Nanobody variants against human SPTBN5

The surface covered by this nanobody on human spectrin beta chain, non-erythrocytic 5 (SPTBN5) consisted mostly of strands and their neighbouring loops. It combined hydrophobic side chains, a run of serines and a few charged residues. All structures and binding effects described here were computed, and none was measured at the bench.

Target sequence: TPTMEGSLEFKQHLLPGGRQPSSSSWDSCRGNLQGSSLSLFLDERMAAEKVASIALLDLTGARCERLRGRHGRKHTFSLRLTSGAEILFAAPSEEQAESWWRALGSTAA

Starting nanobody: DVQLVESGGGLVQPGGSLRLSCAASGFIFRQYAVGWFRQAPGKEREFIGGISWRGGTTYYAVSVKGRFTISRDNSKNTLYLQMNSLRPEDTAVYYCAAKTNFTYDLPSDYDYWGQGTLVTVSS

Structure prediction before any mutation:
Amino acid sequence: TPTMEGSLEFKQHLLPGGRQPSSSSWDSCRGNLQGSSLSLFLDERMAAEKVASIALLDLTGARCERLRGRHGRKHTFSLRLTSGAEILFAAPSEEQAESWWRALGSTAA
Amino acid sequence: DVQLVESGGGLVQPGGSLRLSCAASGFIFRQYAVGWFRQAPGKEREFIGGISWRGGTTYYAVSVKGRFTISRDNSKNTLYLQMNSLRPEDTAVYYCAAKTNFTYDLPSDYDYWGQGTLVTVSS
């Protein structure tokens, strides 16, 4: 049973090493947090079957911040990985963004 | 079985253009980030650029930015590289590669590789 799961939008803000992508836009996914790992899937079916995740993020040492509506979305938070990569997330509601932020913050510590 | 097959390589004059294709099979292409690499004779394999699974994120090496464009068509399981303003230093074997994570920059991060297609830029 995951610690948390739900629909998210995400945007890659920084690549590993802190490098800027040439272009980046928001995309949708289904997030699944278990232990210190956040898995992203294309949709609910892929998430339920746990087949071919599009990202598996190790949260050890990561930092999570609430962004309060930056980057063209309202309910946002960021996740900065030890690799230097930074991913922005947007939840469907402020309540869900807060829940994600709390869950990710406690796991990353 | 997983396959990536590049095509479209050939001989082209400096300043010319060429479009490479990479056909994918044996895996769910839309779930993979994909990229292009090249290797010139006597040199290390160089990352040229990558594109996320739905095309929302792209990035390019400084050496090709502004001249090369990466695109993908998930309905055709195909990755493309449009190369414009070609220079003799672009001469290399070009490879496409695929991975499941969207961190893009090292050959060791890629799970599947094509066999390569030769591009020669010469007068």

Residues were numbered sequentially along each chain, without an antibody numbering scheme. Each mutant was built on the current lead, initially the starting nanobody.

The first mutant had serine in place of Asn101, a CDR3 residue that hydrogen-bonded to the backbone of target Leu56. Per the model, the mutation probably left recognition intact, and it was not kept. Serine lost that bond and only grazed target Ile54, while in CDR1, Arg30 and Gln31 traded target Leu42 for other partners. The asparagine's bond appeared dispensable.

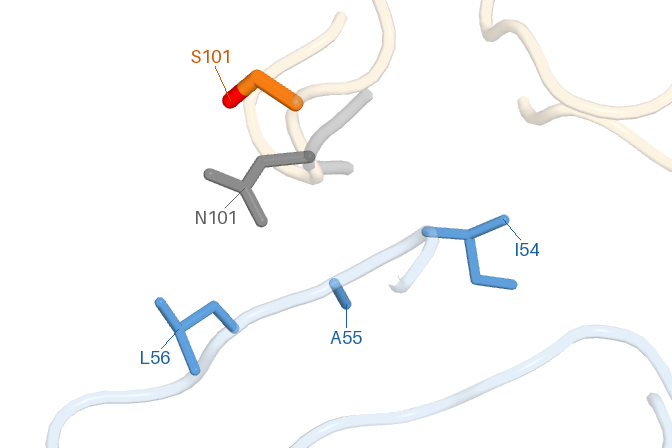
Serine (orange) in place of Asn101 (gray), with target Ile54, Ala55 and Leu56 in blue. These views use one predicted model apiece and draw its polar contacts as dashes; a bond that most other predictions lack is treated as absent in the text.

Next came asparagine in place of Tyr104, whose ring in CDR3 lay against target Leu15. With this mutation, predicted binding suffered, and tyrosine stayed. Asn104 could not be placed reliably, but a short polar amide would plausibly cover a leucine less well than a broad ring.

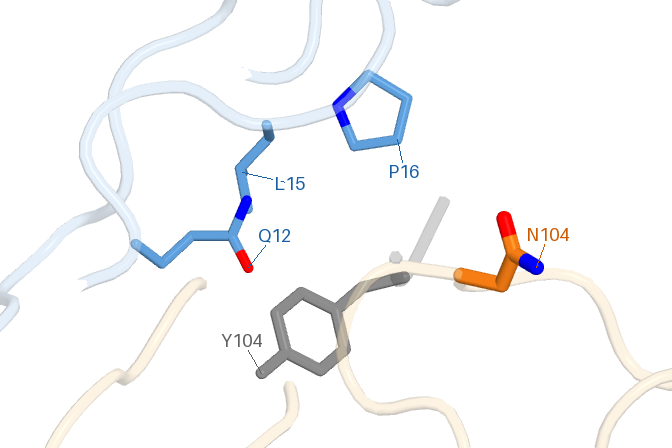
Asparagine in place of Tyr104, with target Gln12, Leu15 and Pro16.

In CDR2, methionine was tried in place of Trp53, which rested on target Phe10, Leu42 and Ile54. The calculation flagged this mutant as probably looser than the current lead, and it was set aside. Its pose was uncertain. Methionine is hydrophobic too, but its flexible chain may have been a poor substitute for a flat, rigid indole.

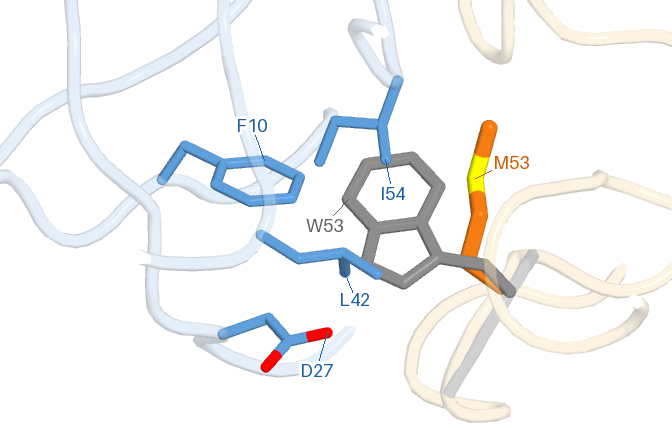
Methionine in place of Trp53, with target Phe10, Asp27, Leu42 and Ile54.

Glycine then went in place of Asn101, removing the side chain that bonded to the backbone of target Leu56. Versus the current lead, this mutant was predicted to bind better, and it became the lead. Gly101 formed a backbone-to-backbone hydrogen bond with target Ile54, although binder Arg30 also came near the like-charged target Arg45. Since serine had brought no gain, the likely advantage was the close approach or backbone freedom that comes with having no side chain.

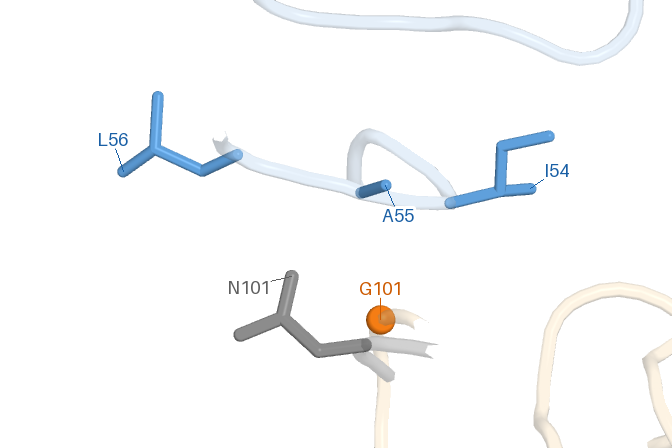
Glycine in place of Asn101, with target Ile54, Ala55 and Leu56.

On the Gly101 background, alanine was put in place of Thr103, a CDR3 residue that now only brushed target Pro16. Per the model, recognition was probably slightly impaired, so threonine stayed. Alanine made glancing contact with target Gln12, Leu15 and Pro16, and binder Gln31 reached target Ala52. The contacts did not explain the small decline, though the missing hydroxyl may have mattered.

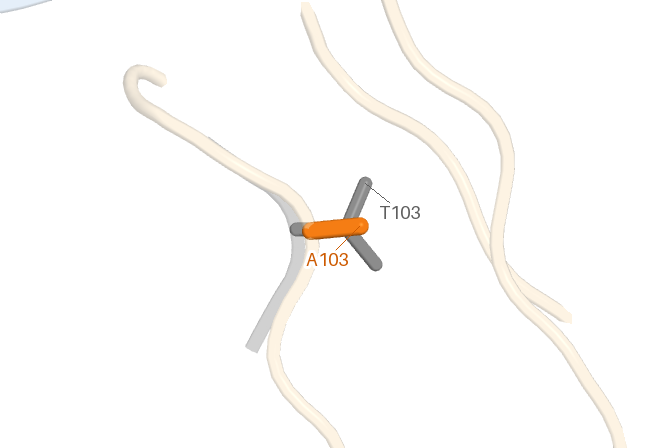
Alanine in place of Thr103, with no target residue near enough to be drawn.

Another mutant carried asparagine in place of Thr58. This CDR2 residue paired its backbone with those of target Ser22 and Ser23 and also hydrogen-bonded to Ser23 through its side chain. Computed binding was essentially unaffected, and the lead stood. Asparagine preserved those interactions and added a bond to the backbone of target Ser23, while binder Gln31 left target Met46. The shared backbone pairing probably counted for more than the choice between these polar side chains.

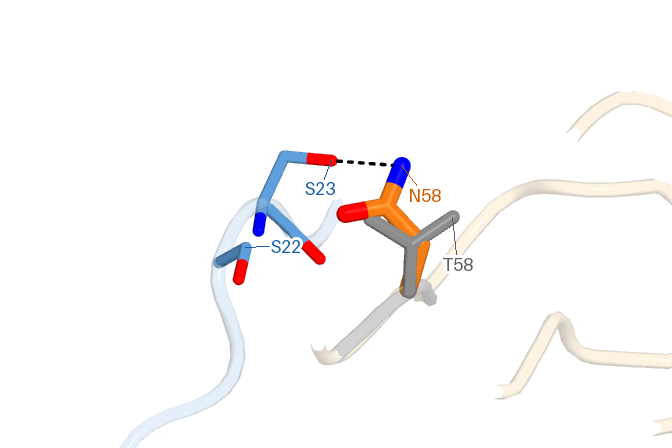
Asparagine in place of Thr58, with target Ser22 and Ser23.

Serine was then tried in place of Thr103, still at the fringe of target Pro16. The calculation flagged this mutant as far tighter than the current lead, and Ser103 was carried forward with Gly101. Serine settled against target Pro16, binder Thr100 met target Ile54, and the backbone of binder Phe102 gained a hydrogen bond to target Gln12. Binder Thr57 lost touch with target Pro21. Shedding a methyl group while retaining the hydroxyl, which alanine lacked, may have let CDR3 seat better as a whole.

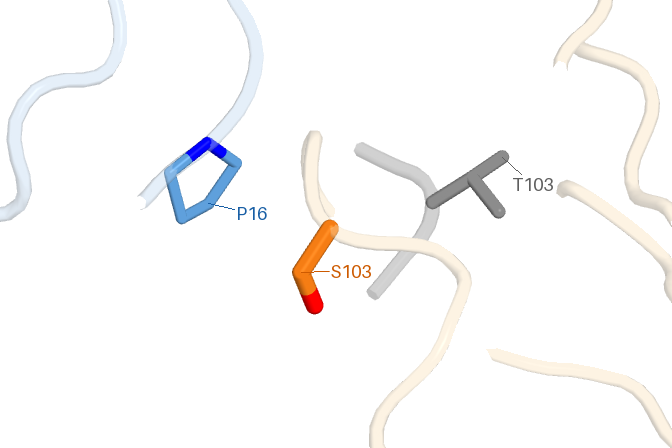
Serine in place of Thr103, with target Pro16.

The next mutation put glutamate in place of Trp53, which in this lead covered target Phe10 and Ile54. Versus the current lead, the mutant was predicted to bind far worse and was dropped. No dependable pose emerged. A charged carboxylate is costly to bury against hydrophobic residues, and together with the methionine result this suggested a preference for a large aromatic group.

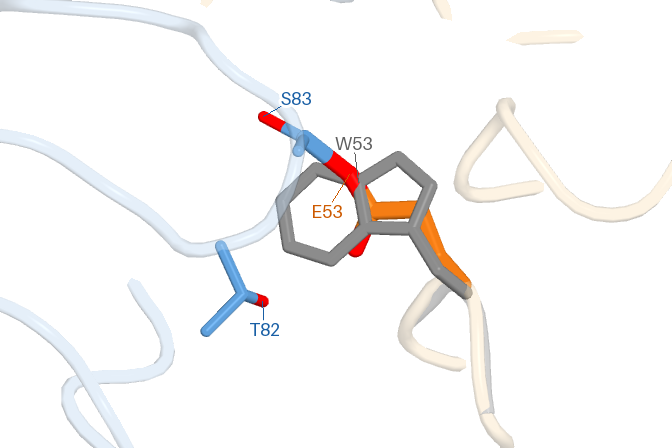
Glutamate in place of Trp53, with the old binder laid onto the new pose and target Thr82 and Ser83 drawn.

A double mutant combined valine in place of Gly101 with glutamine in place of Asp105, both in CDR3. The glycine had bonded to the backbone of target Ile54, and the aspartate had formed a salt bridge with target Arg19. Per the model, recognition was severely impaired, and neither mutation was kept. Neither new residue could be positioned with confidence. Valine may have crowded the backbone contact, and neutral glutamine could not form a salt bridge, but their effects could not be separated.

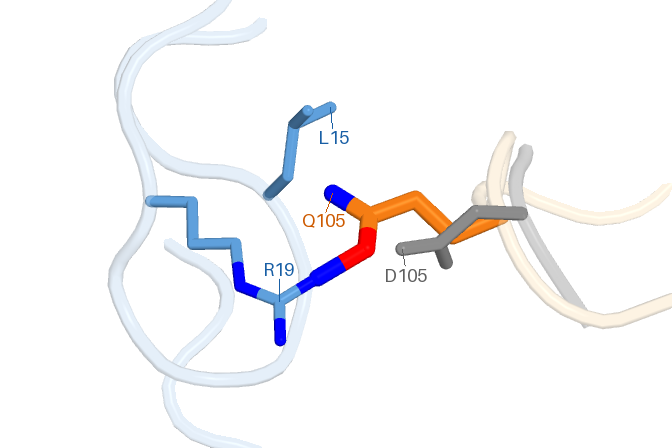
Glutamine in place of Asp105, with target Leu15 and Arg19.

Leucine followed in place of Ser103, which sat against target Pro16. Modelled binding suffered, and serine was retained. Leu103 made a backbone hydrogen bond to target Gln12, and contacts shifted across the interface: binder Gln31 and Thr57 gained packing, while Arg54, Tyr59 and Thr100 lost theirs on target Asp27, Pro21 and Ile54, respectively. A bulky side chain without a hydroxyl probably altered how the loop sat.

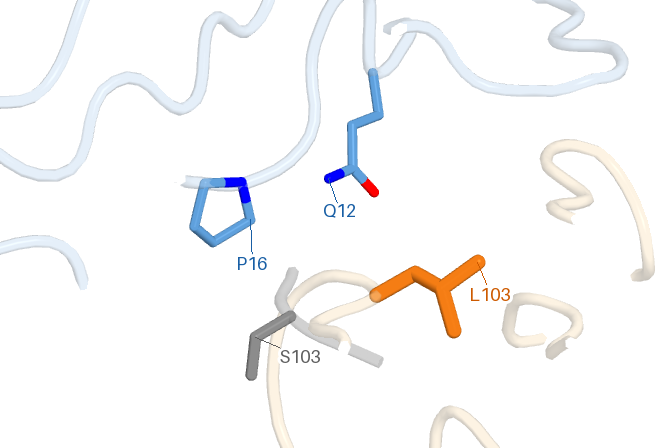
Leucine in place of Ser103, with target Gln12 and Pro16.

Another double mutant had serine in place of Gln31 and glutamate in place of Asp105. The glutamine, in CDR1, had leaned on target Met46, and the aspartate had paired with target Arg19. The calculation flagged the combination as tighter than the current lead, and both mutations were carried forward. Ser31 lay against target Ala52 and hydrogen-bonded to its backbone, while Glu105 maintained the salt bridge. Binder Tyr59 lost contacts with target Arg19 and Pro21, as did Ser103 with target Pro16. The new CDR1 bond or the longer reach of glutamate could have helped, but neither mutation was tested alone.

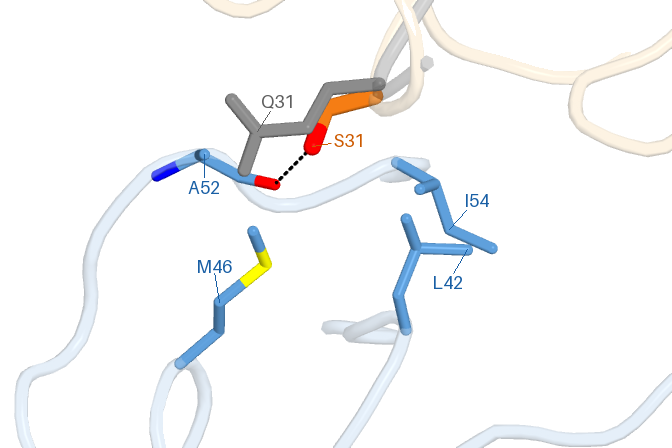
Serine in place of Gln31, with target Leu42, Met46, Ala52 and Ile54.

Serine was next put in place of Phe102. This CDR3 ring nestled among target Phe10, Gln12, Leu40, Ala55, Leu57 and Ile87, and the residue's backbone bonded to Gln12. Versus the current lead, the mutant was predicted to bind far worse and was discarded. Its contacts could not be read reliably, but a small polar residue presumably left this largely hydrophobic pocket unfilled.

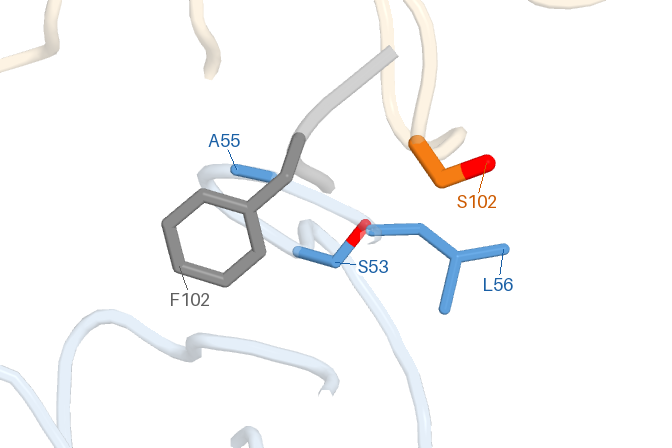
Serine in place of Phe102, with the old binder laid onto the new pose and target Ser53, Ala55 and Leu56 drawn.

Tyrosine in place of Phe102 added a hydroxyl to the ring occupying that same pocket. Per the model, recognition was greatly impaired, and phenylalanine stayed. Tyrosine still touched target Gln12, Leu57 and Ile87, but exchanged Phe10, Leu40 and Ala55 for Pro16, Leu81 and Ala85. The backbone bond to target Gln12 disappeared, as did the contacts of binder Ser31 with target Ala52. The pocket seemed unable to accept the hydroxyl without displacing the ring.

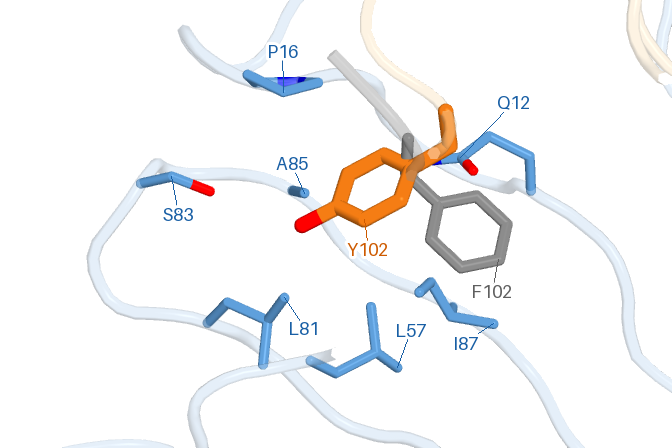
Tyrosine in place of Phe102, with target residues including Gln12, Pro16, Leu57, Leu81, Ala85 and Ile87.

In CDR1, valine was tried in place of Ile28, which only skimmed target Met46 and Ala52. Predicted binding was about the same, and the lead was unchanged. Valine retained a faint contact with Met46, suggesting that this position was too peripheral for one carbon to matter.

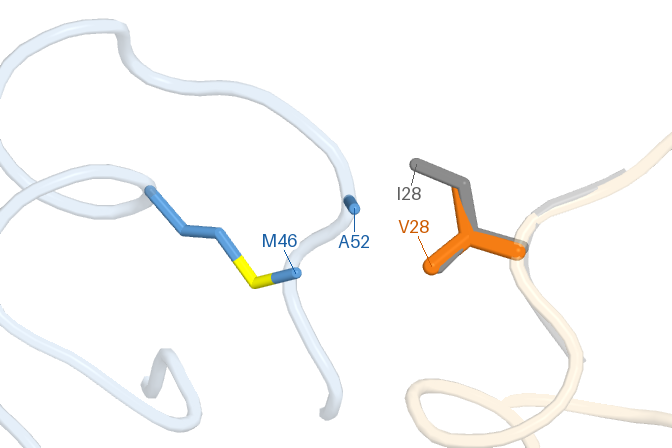
Valine in place of Ile28, with target Met46 and Ala52.

The best design overall carried Ser31, Gly101, Ser103 and Glu105. It was predicted to bind far better than the starting nanobody, with a confidently modelled interface.

Final nanobody: DVQLVESGGGLVQPGGSLRLSCAASGFIFRSYAVGWFRQAPGKEREFIGGISWRGGTTYYAVSVKGRFTISRDNSKNTLYLQMNSLRPEDTAVYYCAAKTGFSYELPSDYDYWGQGTLVTVSS

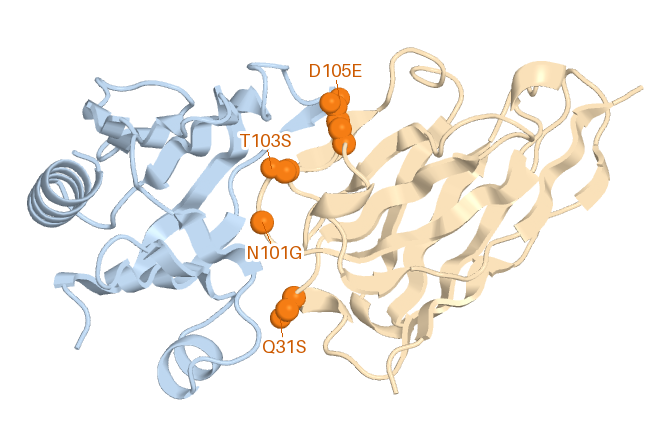
The whole final complex, with the target pale blue, the binder pale orange and the side chains that differ from the start as orange spheres.

Taken together, the predictions favored a binder with aromatic residues on the target's hydrophobic surfaces: Phe102 in the pocket, Trp53 over target Phe10 and Ile54, and Tyr104 against target Leu15. On either side of binder Phe102 they favored small residues, with glycine at 101 for backbone pairing and serine at 103.

Around that core, the preferred binder paired its Gly56 and Thr58 backbones with the target's serine run and set Arg54 against target Asp27, although positions 54 and 56 were never varied. Ser31 beside target Ala52 and Glu105 opposite target Arg19 were favored as a pair, and conservative changes at binder positions 28 and 58 were tolerated. The predictions argued against serine or even tyrosine at 102, glutamate and probably methionine at 53, a short amide at 104, leucine and more mildly alanine at 103, and valine at 101 combined with loss of the negative charge at 105.